The target is ribosome-binding factor A from Spirochaetota.

Target sequence: MSDYTHQRLEARIQETISTMIVTREIKHHGLSPFVSVSQVTLSRDKAYATVWVSSFVEDNKLEQSVAALQSAAGFIQQRLGALMKTRNTPRLTFKADTSIREAQAMNDLIDSLNVKNEE

Starting minibinder sequence: SNISVEEYIRIIREIRELFEKYKKVIKNPKFRKRVKNLLRILKARVIDMKRLVRKIGGDTEEGKKLKEVIKEAEELIEELEELIKEVESQ

Modelled complex:
């Protein structure tokens, strides 16, 4: 299987799960509607997918939302199979994408570099 | 209840402020890599917002506002991608 077909499947999974979140198909009290799927990594055998989830605001709700998605993983997997019309959908693991939190943590360093520029 | 467009507006403004800081250090490969990661996330958010426009209707008041946010996000993406391309060609 070419890398290109693999990447298309990852994109389809990302797109489908993101739509479920934004349209509130996943009904769970712990799930913020403002989290987003930032990346999907599908195993070579397509049996497993890691779904990376990000949030720009209220980082204390990111891990809560990831836990909510993980608790609903079976429902999401079945729905994914129905929407993509496939019988062999991957098992889903949801993980927090902390890239935004990490980038915000660098703000003070960036500010200090700018204050000291050309001094 | 309805999905809040105001939250998407606030999110995009926070992203813009973050990117404006990183532009000042974009020549440093460490910070440039972080900008690339943030761009990937912003692109995913643009896709989400476009799907939301289809759900709520593009001719509604909220749909029109969300379209403006999408345009702002796409302009930011284009600006930063061009800047990265320029820096890496040196």
């Amino acid at each position: 299987m070419s890398d290109y077909t693999h990447q298309r499947l990852e994109a389809r999974i990302q797109e489908t799960i993101s739509t479920m979140i934004v349209t509130r198909e996943i009904k769970h009290h712990g799930l913020s509607p403002f989290v987003s799927v930032s990346q999907v990594t599908l195993s070579r055998d397509k049996a497993y997918a890691t779904v990376w989830v990000s949030s720009f605001v209220e980082d204390n709700k990111l891990e809560q939302s990831v836990a909510a998605l993980q608790s609903a993983a079976g429902f999401i997997q079945q729905r994914l199979g129905a929407l993509m019309k496939t019988r062999n959908t991957p098992r889903l693991t949801f993980k927090a994408d902390t890239s935004i939190r990490e980038a915000q943590a660098m703000n003070d360093l960036i500010d200090s570099l700018n204050v000291k520029n050309e001094e | 209840s309805n999905i809040s467009v105001e939250e998407y507006i606030r999110i995009i403004r926070e992203i813009r402020e973050l990117f404006e800081k990183y532009k000042k250090v974009i020549k440093n490969p460490k910070f440039r890599k972080r900008v690339k990661n943030l761009l990937r996330i912003l692109k995913a958010r643009v896709i989400d917002m476009k799907r939301l426009v289809r759900k709520i209707g593009g001719d509604t008041e909220e749909g029109k506002k969300l379209k403006e946010v999408i345009k702002e996000a796409e302009e930011l993406i284009e600006e930063l991608e061009e800047l990265i391309k320029e820096v890496e060609s040196q």

All structures and effects on binding described here are computed by a prediction model, and none has been measured at the bench.

Round 1 makes D48S in the binder's second helix, where Asp48 hydrogen bonds to the target's Ser18 and Ser36. Predicted affinity is about the same, so the starting design remains the running best. The serine only grazes target Ser18 and Val22, which suggests that the aspartate's hydrogen bonds add little net benefit, perhaps because water serves these polar groups nearly as well.

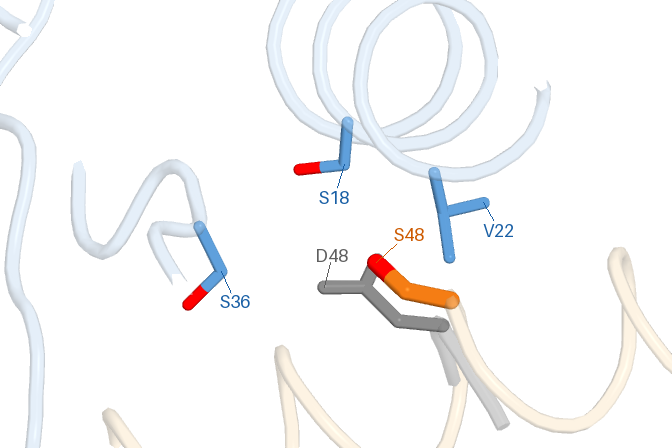
D48S is shown with the old side chain in gray, the new one in orange, and target Ser18, Val22 and Ser36 in blue. These views use one predicted model apiece and draw its polar contacts as dashes; the discussion ignores those that don't recur across predictions.

Round 2 tries L38E, also in helix 2, replacing a leucine that rests against target Ile100 and Ala103. The variant is predicted to bind worse and is set aside. The model cannot place it with confidence, so there are no new contacts to read, but burying a carboxylate against these nonpolar side chains would probably be costly.

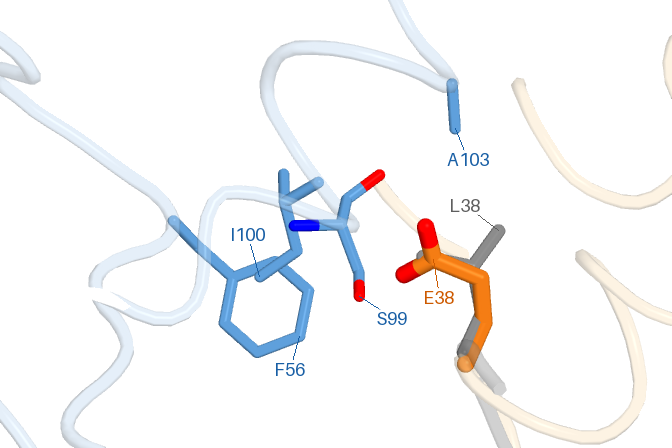
L38E is laid onto the earlier design's pose, beside target Phe56, Ser99, Ile100 and Ala103.

In round 3, R10K changes a helix 1 arginine that has no lasting contact with the target. It scores level with the running best and is not kept. The lysine finds no steady partner either, as one might expect when a charge is conserved outside the contact surface.

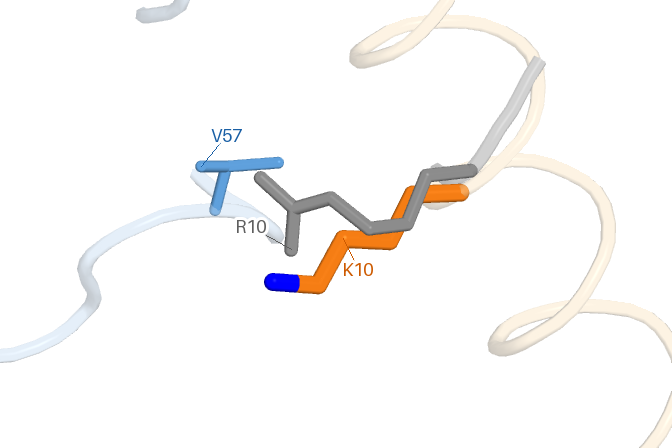
R10K is shown with target Val57.

Round 4 combines I11G+I15L in helix 1. The binder's Ile11 lies against target Phe56 and Val57, and its Ile15, a turn along, also meets Phe56. Predicted affinity is far higher, and this becomes the running best, with both mutations carried forward. Gly11 only brushes Phe56, while Leu15 holds that contact and also reaches target Ile100. Removing bulk at 11 may let the helix settle over the target's loop, or leucine may simply fit the hydrophobic surface better. Neither mutation is tested alone, so the credit belongs to the pair.

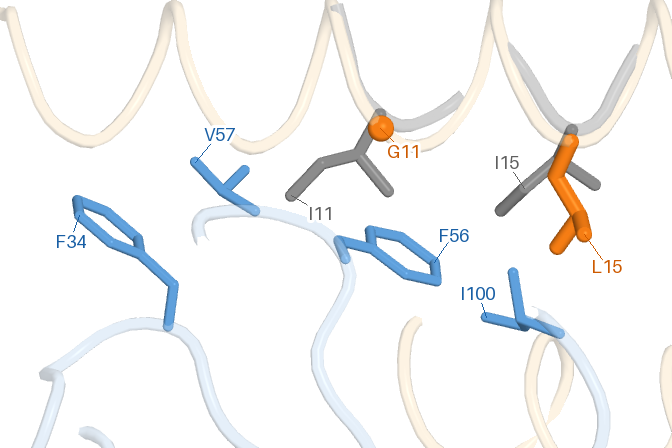
I11G+I15L is shown with target Phe34, Phe56, Val57 and Ile100.

Round 5 introduces I41R in helix 2, where the isoleucine sits against target Ser54 and Ile100. By the model, this variant is far less likely to bind than the running best. No reliable pose emerges, plausibly because a long, charged side chain cannot be accommodated in a site that suits a compact hydrophobic one.

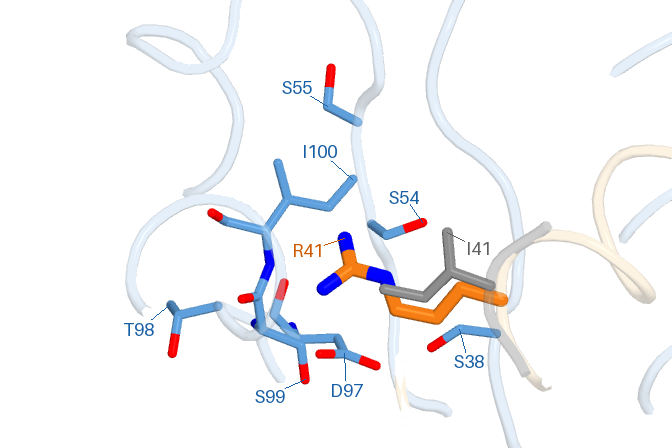
I41R is laid onto the earlier design's pose, among target Ser38, Ser54, Ser55, Asp97, Thr98, Ser99 and Ile100.

Round 6 makes L52I further along helix 2, at a leucine touching target Val22. The mutation is computed to be neutral and is not retained. Ile52 scarcely reaches Val22, and the binder's Lys55 loses its contact with target Thr23, so close packing at this edge seems to matter little.

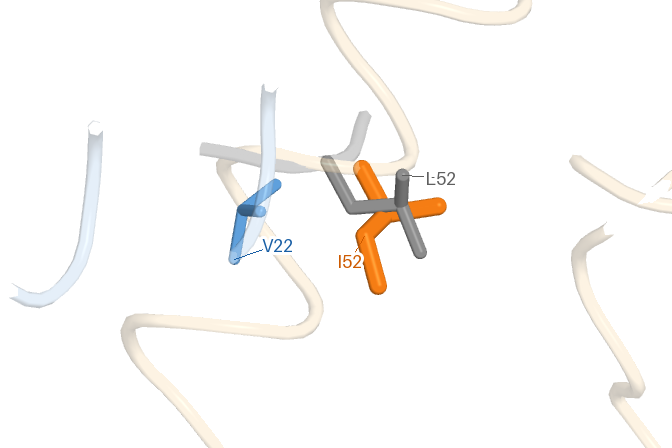
L52I is shown beside target Val22.

Round 7 tests R34K. In helix 2, Arg34 forms a salt bridge with target Glu102 and leans on Met106. Predicted affinity hardly moves, and the running best stands. The lysine keeps the Met106 contact without the salt bridge, suggesting that this ion pair is dispensable.

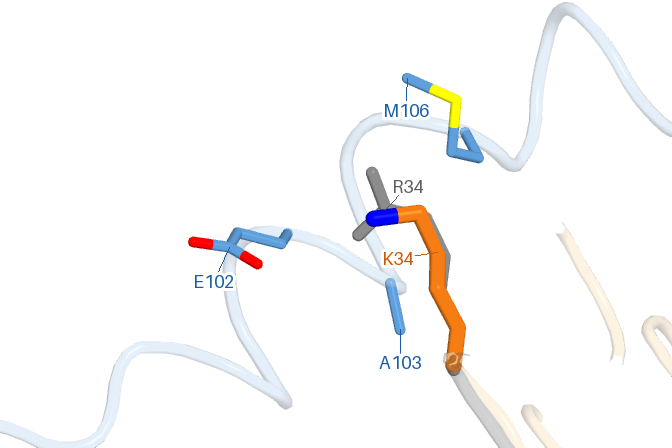
R34K is shown with target Glu102, Ala103 and Met106.

Round 8 returns with I41S to the binder isoleucine that contacts target Ser54 and Ile100. The variant scores far below the running best, and the model cannot settle on how it docks. Since a small polar residue and a large charged one both fare badly, crowding alone is an unlikely explanation. The common loss is the isoleucine's nonpolar packing.

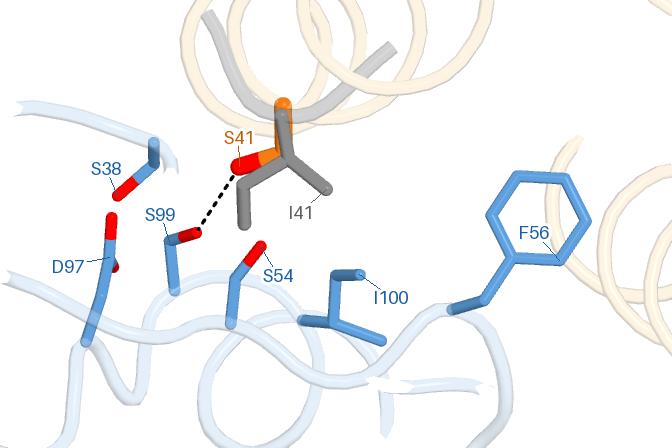
I41S is shown with target Ser38, Ser54, Phe56, Asp97, Ser99 and Ile100.

Round 9 pairs L18S+R45M. Leu18 in helix 1 covers target Ala103 and Gln104, while Arg45 in helix 2 lies against target Phe56 in the running best. The pair is computed to be unfavorable and is dropped. The new serine hydrogen bonds to target Asn107, and Met45 still meets Phe56. Contacts shift elsewhere too: the binder's Tyr22, for instance, gains target Met106 but loses its hydrogen bond to the Ala103 backbone. A hydrogen bond may be poor compensation for the leucine's packing, though the two mutations are not separated.

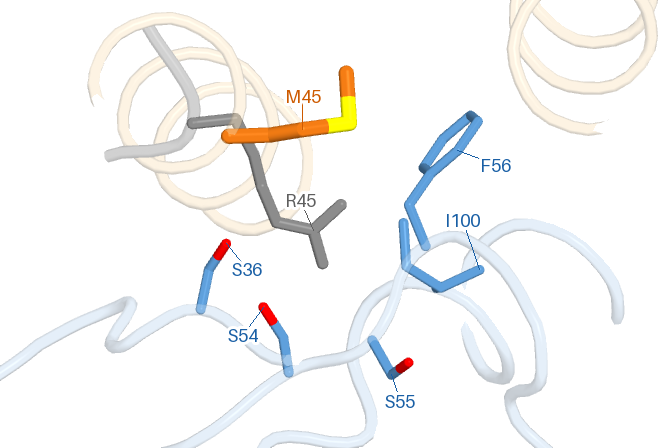
R45M is shown with target Ser36, Ser54, Ser55, Phe56 and Ile100.

In round 10, L38A shortens the binder leucine that rests on target Ile100 and Ala103. Predicted affinity is far lower than for the running best. The alanine makes only a glancing contact with Ile100. Taken with the glutamate variant, this suggests that avoiding charge is not enough, and that position 38 needs enough hydrophobic bulk to reach the target helix.

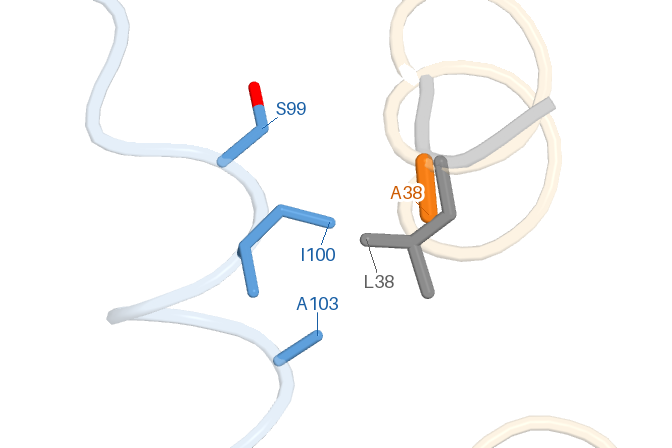
L38A is shown with target Ser99, Ile100 and Ala103.

Round 11 makes R34H+R45N in helix 2, replacing the arginine that engages target Glu102 and Met106 and the one lying on target Phe56. The variant is predicted to bind about as well as the running best, which stays. His34 nestles against Glu102, Ala103 and Met106, and Asn45 keeps the Phe56 contact. Among other shifts, the binder's Arg51 loses its salt bridge to target Glu15. Both mutated positions appear tolerant, although opposing effects could be cancelling.

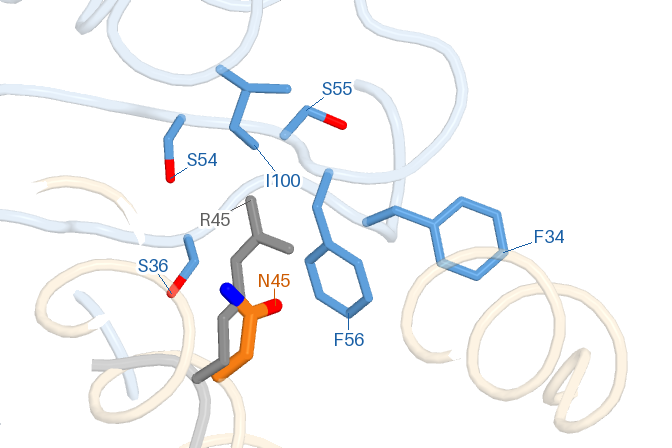
R45N is shown with target Phe34, Ser36, Ser54, Ser55, Phe56 and Ile100.

Round 12 tries R40S. From helix 2, Arg40 lies along target Ser38 and Gln39, hydrogen bonds to Gln39 and forms a salt bridge with Asp97. The variant scores below the running best. The serine only skims Ser38, and new contacts from the binder's N terminus to target Arg24 and Phe34 do not make up the difference. Arginine's length and charge probably let it tie the target's strand and nearby loop together.

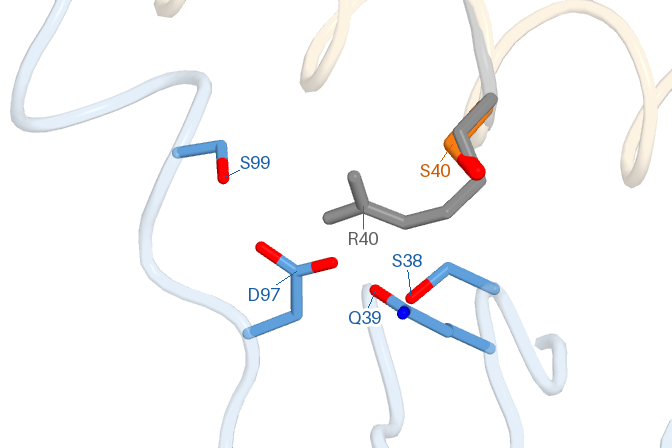
R40S is shown with target Ser38, Gln39, Asp97 and Ser99.

Round 13 brings K21Y+K24N to helix 1. Lys21 touches target Asn107 and pairs with Asp111, while Lys24 rests on target Asn114. By the model, the variant is less likely to bind, and it is not kept. Neither new residue holds a steady contact, and the binder shifts position, losing its Arg40 salt bridge and its contacts with target Val22 and Thr23. The lysines may help keep the binder in register, but their individual shares are unknown.

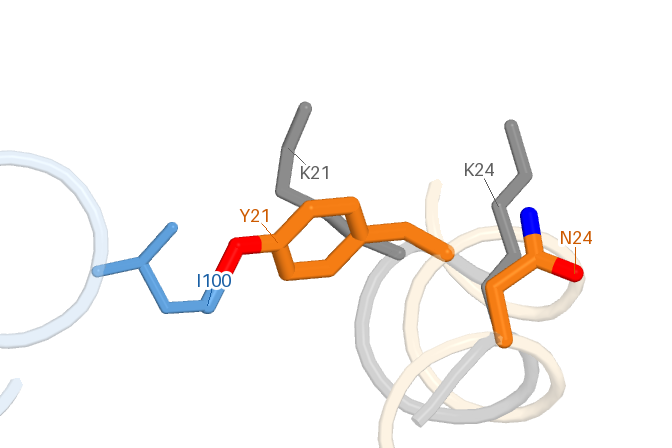
K21Y+K24N is shown with target Ile100, the old binder laid onto the new pose.

Round 14 makes R51N in helix 2, where Arg51 lies against target Glu15 and Thr19, with a salt bridge to the first and a hydrogen bond to the second. The variant is predicted to bind better and becomes the running best, so R51N is carried forward. Asn51 hydrogen bonds to the target's Glu15 backbone and to its Ser18 and Thr19. The binder's Ile47 now meets target Gln14 and Glu15, while its Asp48 and Leu52 leave target Val22. The short amide, which can both donate and accept hydrogen bonds, seems to fit this polar helix more closely than arginine does.

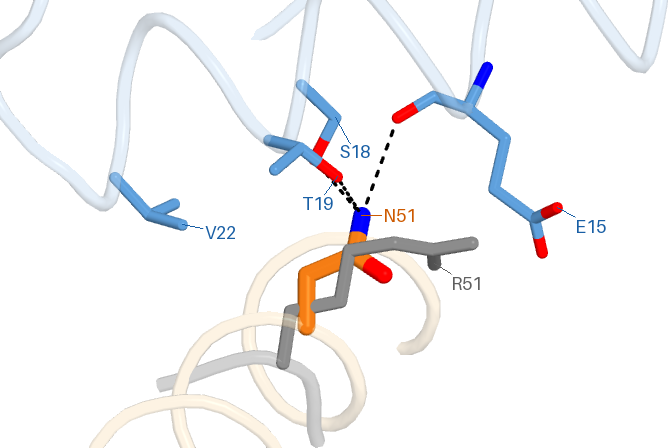
R51N is shown with target Glu15, Ser18, Thr19 and Val22.

Round 15 combines S4L+R45F. Ser4, in the binder's N-terminal loop, just reaches target Phe34, and the binder's Arg45 lies on target Phe56. Predicted affinity is essentially unchanged, and neither mutation is retained. Leu4 now contacts Phe34 and Phe56, and Phe45 meets target Ser36 and Phe56. The contacts do not explain why this extra packing brings no gain.

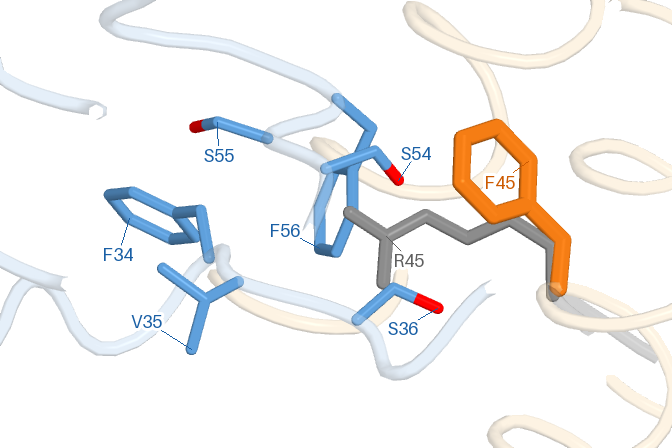
R45F is shown with target Phe34, Val35, Ser36, Ser54, Ser55 and Phe56.

Round 16 tests R40K+R45N, changing the binder arginine that spans target Ser38, Gln39 and Asp97 along with the one on target Phe56. The pair scores below the running best. Lys40 keeps a hydrogen bond to Gln39 but loses the salt bridge and packing, while Asn45 still touches Phe56. The binder also loses its Ile47 contacts and the hydrogen bond from Asp48 to target Ser18. Rounds 11 and 12 make position 40 the likelier cause, though R40K is not tested alone.

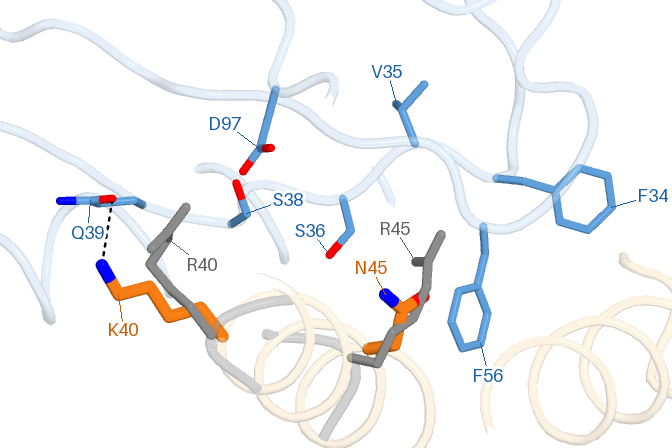
R40K+R45N is shown with target Phe34, Val35, Ser36, Ser38, Gln39, Phe56 and Asp97.

The best design overall is the round 14 variant, which carries I11G+I15L+R51N. Its interface is modelled with confidence, and it is predicted to bind far better than the start.

Final sequence: SNISVEEYIRGIRELRELFEKYKKVIKNPKFRKRVKNLLRILKARVIDMKNLVRKIGGDTEEGKKLKEVIKEAEELIEELEELIKEVESQ

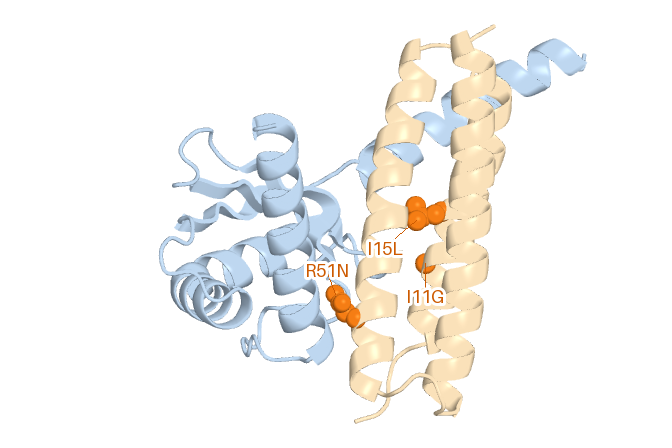
The whole final complex is shown with the target in pale blue, the binder in pale orange, and the side chains that differ from the start as orange spheres.

Against this target, the predictions favor a hydrophobic center, with the binder's Leu38 and Ile41 covering the surface around target Ile100 and Ala103. Beside it they favor the binder's Gly11 and Leu15 together, near target Phe56 and Ile100. Around that center they prefer a long, positive arginine at binder position 40, reaching target Gln39 and Asp97, and a short amide at 51 that hydrogen bonds to target Glu15, Ser18 and Thr19. The binder's Leu18, Lys21 and Lys24 also look worth keeping, although that evidence comes only from paired mutations.

Binder positions 4, 10, 34, 45, 48 and 52 accept at least some substitution with little predicted effect, so a salt bridge or an added hydrophobic contact in a model is no guarantee of a benefit. The changes the predictions most clearly disfavor are small or charged side chains at 38 and 41, followed by loss of the arginine at 40.